Client: The target is a P-II family nitrogen regulatory protein from Treponema: MQENVNDSSSKNLVRIEIICSQALEEDFNEEFKNAGVAKRYTKISPVMGAGYSNPHLGDAVWPQLNLMYIIYCDDDEAKKIQDIVVKLRKLFITEGIACFIGRGTEV

The starting antibody Fv, numbered sequentially along each chain, is: VH: QVQLQQSGPRLVRPSQTLSLTCAISGDSVSNPYTHWSWIRQSPSRGLEWLGRTLVHNRVRNDYAVSVKSRITVNPDTSRNQFTLQLNSVTPEDTALYYCARSSVDDDSLPGVSFDYWGQGTLVTVSS VL: QSALTQPASVSGSPGQSITISCTGTSSNVRYMDLLNWYQQHPDKAPKVLLYEVSKRASGVSSRFSGSKSGNTASLTISGLQAEDQADYHCSSHDSNLDVVFGGGTKLTVL

Backbone model:
């Protein structure tokens, strides 16, 4: 078994993008802290966009500012972060939360 | 085991405020993954969800559009209960009122699956 | 009318299978995967049977099953028993993200 080879292959990271209302910033930060994930992230705030980031589907497009988390992590941490996103969507059905998963290689 | 015990008056006059209380045992009103709702039932309207409260970092309330201008739901962590206040009632607010819990599970959204209900309080609005 | 539509009543004999439909409008279409079913006996609070269309709540008999096709969900009760006589309600969300209930279906066991 070559664990060092497997450790080298971990350079193939998961890229997670989370876009949500600024109103959810503290909620995401708390969940990340409690789960011990997303210790290294980039946050862009404010972020503006068009679409359904407002959870009131077609009701009102508030001039609300969003934020974006960009997180590079391994597969295990990414699963935990995805579980947090799913949980917060269930808790805050009226808030728009978008999450995109990709892959990246650190150079 | 979760239990919800309701209390409040059975008769309310038109234009007054309807106030009901739901006492919780076996769970906490401040449980951060659980919504606490008020639902009413009448022969003419069936079941109607009125609103809910969630304590997650702060109090978060959602109210049905039909009653949003008249309703307040408040958690009370010191007594482990939550209340309904419905202002400016009319006879059309006559109904059997329930409190109910909904909780996050792996695949359910909060406020969709009500797993525990209070015993119900029949409130009549008349002169 | 923004509510989910159910037949007012259905009936069946012991041992038969029956199906109760719940049809949403365009305001419900995005939330039909989150549809729940409740059973309510006279003078009692509703009791959840199914959630997310087809998932059984704890302790619910496998005689109760659910499905969805398009904007219509169905509750099927197989091997009908006398104690199944009750009102049945579906529930989901509307475009305002309010919780909404169907009008209810009275099941009579003959």

Consultant: All the structures and outcomes we discuss are computed predictions, not laboratory measurements.

Client: The first round is light S95K, in CDR-L3, where the serine only grazes target L57. Should it go into affinity maturation?

Consultant: Optional; predicted binding seems unaffected. The lysine finds no lasting partner on the target, so its charge probably has nothing to contribute. The starting design remains the incumbent, the best so far, on which the next edit is made.

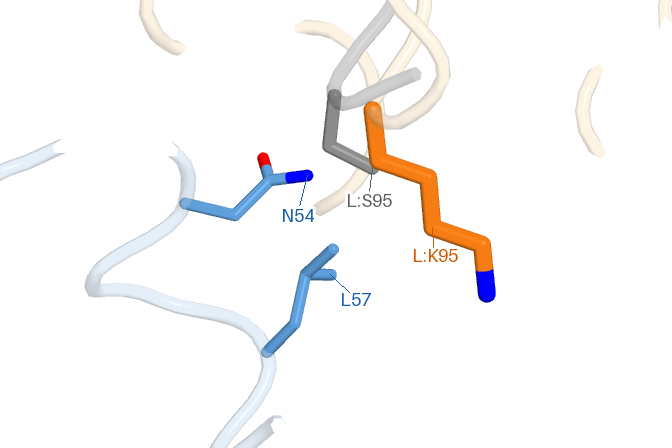
Light S95K near target N54 and L57, with the old side chain gray, the new one orange and target residues blue. The close-ups each come from a single predicted structure, whose polar contacts are dashed; the text goes by what most predictions agree on, which may be fewer bonds.

Client: Heavy R60, in CDR-H2, forms a salt bridge with target D27 and rests against target F92. Briefly: heavy R60F and binding?

Consultant: No predicted effect, so R60 stays. The phenylalanine gives up the salt bridge and lies against target L24 and F92, while heavy R58 settles against target A23. The added nonpolar contact may roughly repay the lost charge pair.

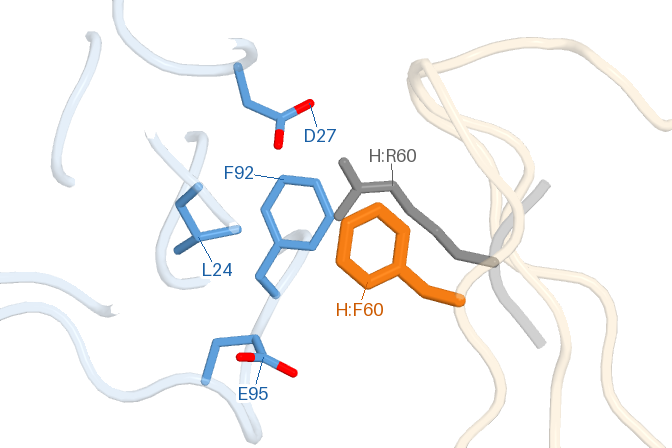
Heavy R60F with target L24, D27, F92 and E95.

Client: Heavy R52, also in CDR-H2, just brushes target I93 and T94. Gain, loss or no change from heavy R52L?

Consultant: No change in the prediction, and the incumbent stands. Leucine makes no stable contact with the target, and the arginine apparently offers little to lose.

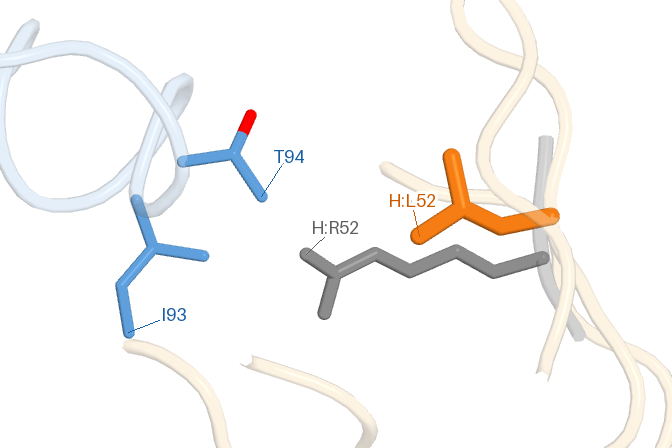
Heavy R52L beside target I93 and T94.

Client: Heavy H35, in CDR-H1, sits against target L91 and hydrogen-bonds to its backbone. Tell me whether the heavy H35W variant gains or loses affinity.

Consultant: It gains predicted affinity and becomes the incumbent. Tryptophan keeps the backbone hydrogen bond and now leans on target F92. The binding pose shifts, and light L34 comes against target I93. The likely advantage is that the indole retains a ring NH donor while offering more surface to this hydrophobic stretch, though the shifted pose may contribute too.

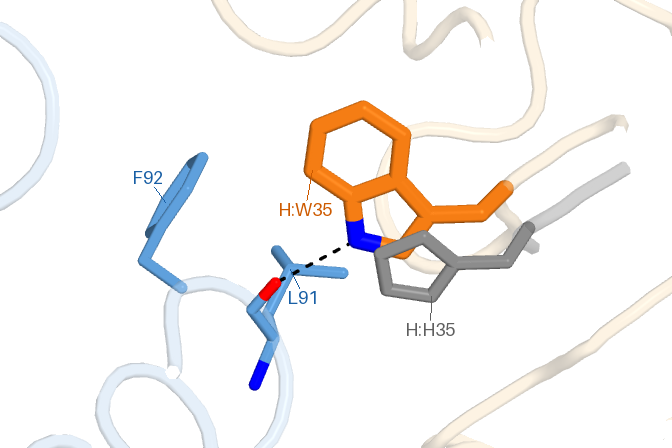
Heavy H35W with target L91 and F92.

Client: With heavy W35 carried forward, heavy R52 still only skims target I93 and T94. Should heavy R52Q go into maturation?

Consultant: Optional; modelled binding seems unaffected, and R52 stays. Glutamine has no persistent target contact. Since neither a polar nor a nonpolar replacement matters, this side chain probably carries little of the interface.

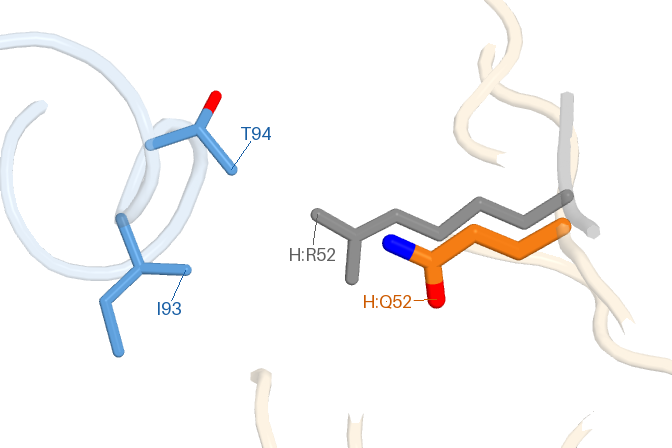
Heavy R52Q near target I93 and T94.

Client: Light L97, in CDR-L3, rests on target T94. Briefly: light L97Y and binding?

Consultant: No effect is predicted, so the incumbent holds. Tyrosine keeps the T94 contact and reaches target D59, touching it and forming a hydrogen bond. However, light L34 loses its contact with target I93, and the gain and loss may cancel.

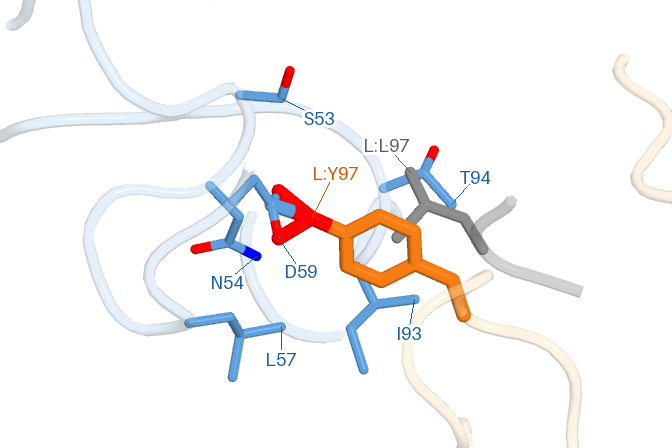
Light L97Y among target residues including D59, I93 and T94.

Client: In the same loop, light H93 lies against target I93. Gain, loss or no change from light H93L?

Consultant: A predicted gain, so light H93L joins heavy H35W in the incumbent. The leucine itself only grazes target T94, which hardly explains the result. The new bonds appear in CDR-H3: the backbone of heavy S108 hydrogen-bonds to target K90, and heavy G111 pairs with that lysine backbone to backbone. The benefit may be indirect, with removal of the histidine letting CDR-H3 settle more closely.

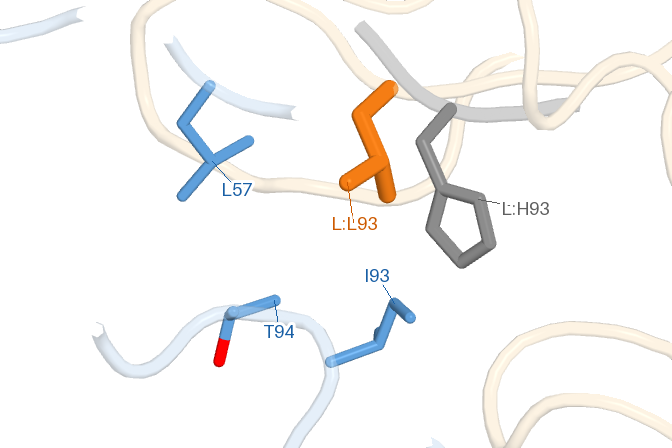
Light H93L with target L57, I93 and T94.

Client: Heavy G111 now has that main-chain hydrogen bond with target K90. Does the heavy G111Q variant gain or lose affinity?

Consultant: It loses predicted affinity, so the glycine stays. Glutamine makes contact with target I93, but the bonds to target K90 from both this position and heavy S108 disappear. Glycine fits tight spaces and backbone shapes that other residues resist, so a side chain here plausibly disturbs the loop at a cost the new contact cannot cover.

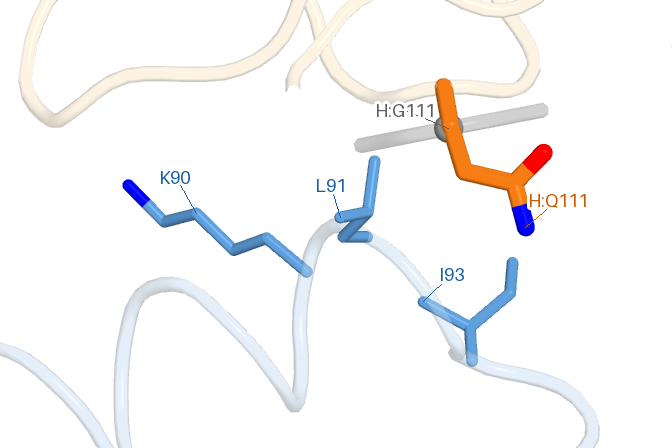
Heavy G111Q beside target K90, L91 and I93.

Client: Light R30, in CDR-L1, has glancing contact with target L57, G58 and D59. Should light R30Y go into maturation?

Consultant: Optional; computed binding seems unaffected, and the incumbent is kept. Tyrosine merely skims target H56, L57 and G58. Neither side chain appears to engage this target loop closely enough for its chemistry to count.

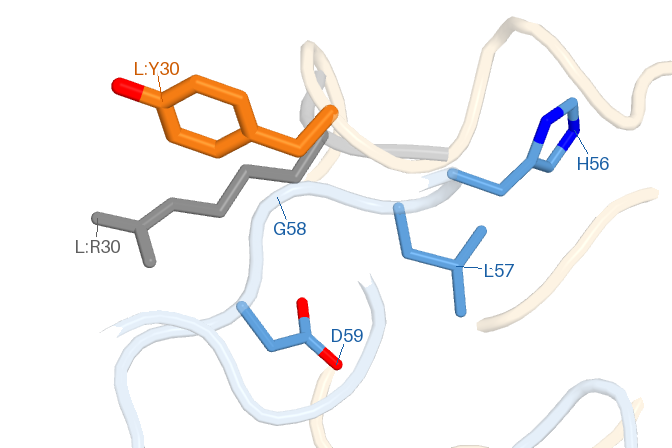
Light R30Y near target H56, L57, G58 and D59.

Client: Light D33, also in CDR-L1, has no stable contact with the target. Briefly: light D33T and binding?

Consultant: No effect on predicted binding, so D33 remains. Threonine just reaches target H56. Removing the negative charge seems to matter little at the fringe of the site.

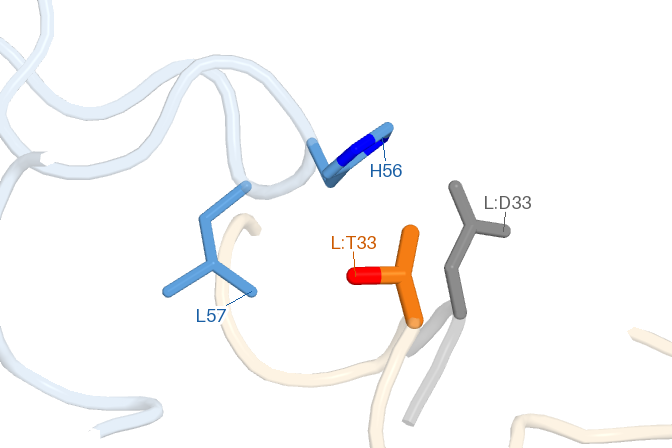
Light D33T with target H56 and L57.

Client: Heavy S108, in CDR-H3, hydrogen-bonds to target K90 through its backbone. Gain, loss or no change from heavy S108D?

Consultant: No change is predicted, and the serine stays. Aspartate makes the same backbone bond. An acid near a lysine might suggest a salt bridge, but none appears, and a main-chain interaction can presumably work equally well with either side chain.

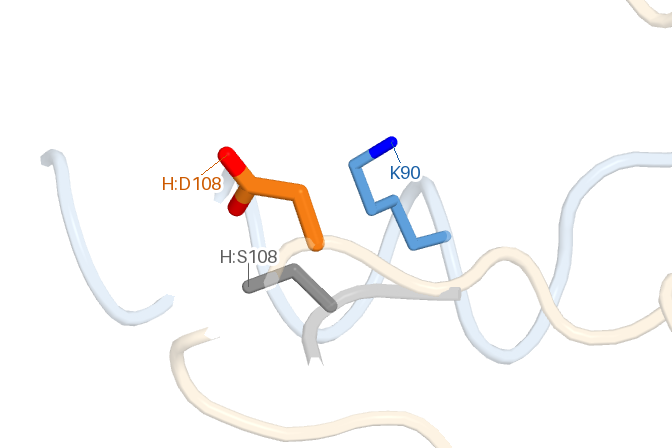
Heavy S108D beside target K90.

Client: Light Y31, in CDR-L1, leans on target L57. Tell me whether the light Y31D variant gains or loses affinity.

Consultant: Neither; predicted affinity is about the same, and the incumbent stands. Aspartate holds no contact with the target, which suggests that the tyrosine's contact with L57 is dispensable.

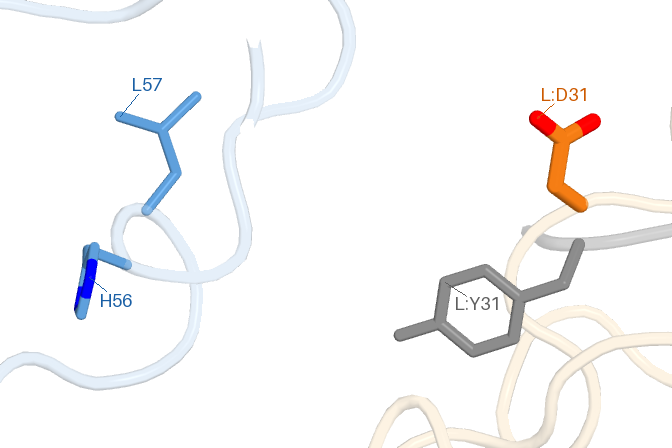
Light Y31D near target H56 and L57.

Client: Further along CDR-L1, light L34 sits against target I93. Should light L34D go into maturation?

Consultant: Optional; binding seems unaffected in the prediction, and leucine is retained. Aspartate still lies against I93. Burying a charge beside a hydrophobic residue is usually costly, so this position may be partly open to water.

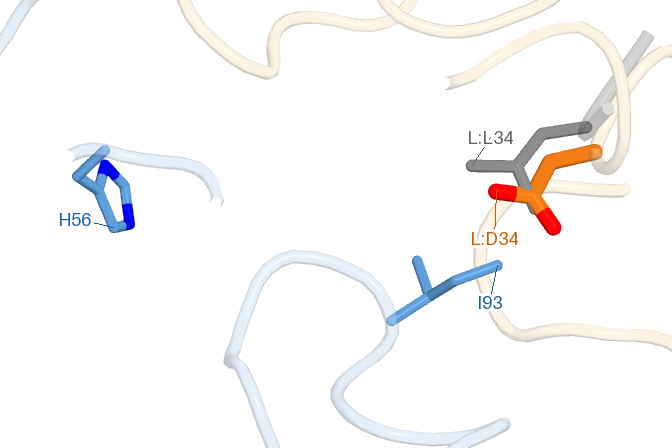
Light L34D with target H56 and I93.

Client: Take that same leucine against target I93. Briefly: light L34Y and binding?

Consultant: No modelled effect, so the incumbent is unchanged. Tyrosine also rests on I93. With aliphatic, acidic and aromatic residues faring alike, this contact appears to demand no particular chemistry.

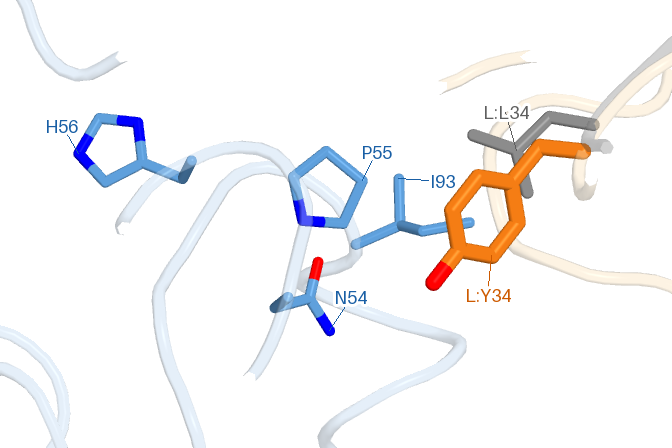
Light L34Y among target N54, P55, H56 and I93.

Client: Heavy H56, in CDR-H2, hydrogen-bonds to target D27 and E31 and nestles against target D27, L91 and F92. Gain, loss or no change from heavy H56R?

Consultant: A gain in predicted binding, and the edit enters the incumbent. Arginine forms salt bridges with both D27 and E31 while staying against L91 and F92. The two acids lie about a helical turn apart, and a long, positively charged side chain probably suits them better than a mostly neutral histidine, without sacrificing the hydrophobic contact.

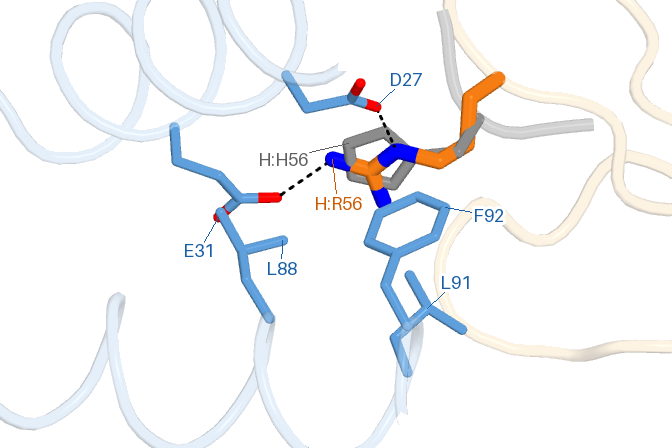
Heavy H56R with target D27, E31, L88, L91 and F92.

Client: Heavy P110, in CDR-H3, only brushes target K90. Does the heavy P110V variant gain or lose affinity?

Consultant: Neither; expected affinity is unchanged, and proline stays. Valine sits more fully against K90, but that extra contact is apparently too modest to matter.

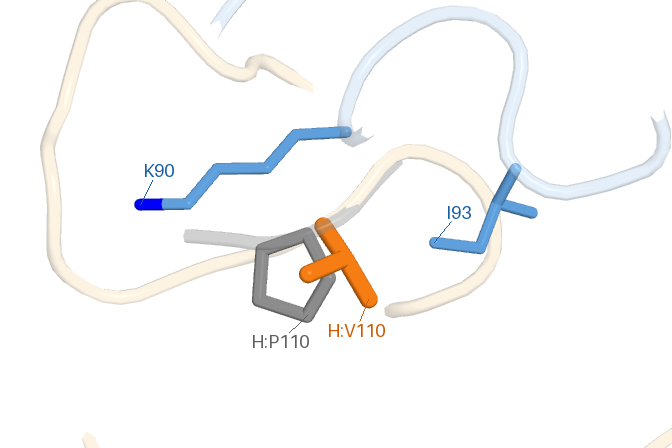
Heavy P110V near target K90 and I93.

Client: Heavy D105, in the same loop, forms a salt bridge with target K87. Should heavy D105S go into maturation?

Consultant: Optional; predicted binding seems unaffected, so the incumbent keeps D105. Serine has no lasting target contact, while light Y31 picks up contact with target L57. That may compensate, or the salt bridge may be worth little, as is common for charge pairs exposed to water.

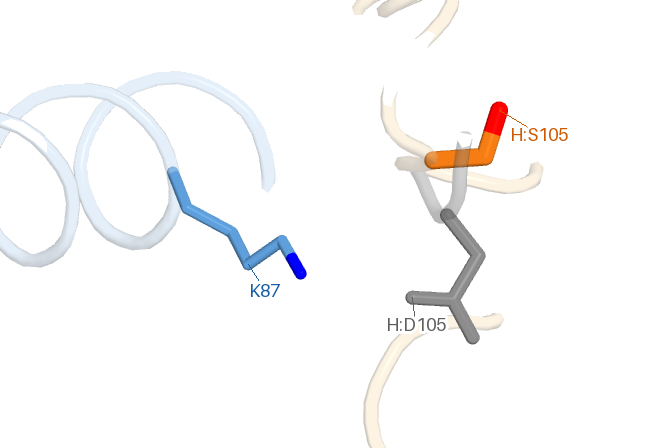
Heavy D105S beside target K87.

Client: Which design comes out best overall?

Consultant: The one carrying heavy H35W + heavy H56R + light H93L. It is predicted to bind far better than the start, and its interface is modelled with confidence. Its sequence is: VH: QVQLQQSGPRLVRPSQTLSLTCAISGDSVSNPYTWWSWIRQSPSRGLEWLGRTLVRNRVRNDYAVSVKSRITVNPDTSRNQFTLQLNSVTPEDTALYYCARSSVDDDSLPGVSFDYWGQGTLVTVSS VL: QSALTQPASVSGSPGQSITISCTGTSSNVRYMDLLNWYQQHPDKAPKVLLYEVSKRASGVSSRFSGSKSGNTASLTISGLQAEDQADYHCSSLDSNLDVVFGGGTKLTVL

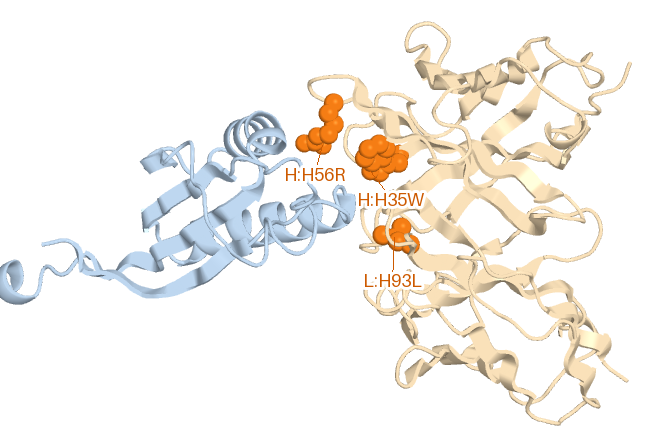
The whole final complex, with the target pale blue, the binder pale orange and the side chains that differ from the start as orange spheres.

Client: So what does this target want from a binder?

Consultant: The predictions favor covering two neighboring features of the target: the acidic helix face at D27 and E31, and the stretch from K90 through hydrophobic L91, F92 and I93. Arginine at heavy 56 serves both, pairing with the acids while lying on the nonpolar residues. At heavy 35, they favor tryptophan, a large aromatic that can still hydrogen-bond to the target backbone. Heavy Y33, L54, N57, V104 and V112 add surrounding contacts, though no edit tests them, and heavy 60 accepts either arginine or phenylalanine.

They also favor leucine over histidine at light 93, and glycine at heavy 111, a combination that seems to let the CDR-H3 backbone bond to target K90. Avoid bulk at heavy 111, judging by glutamine. Expect little predicted benefit from edits like those tried at heavy 52, in CDR-L1 or at the outer positions of CDR-L3, where contacts come and go without changing the outcome.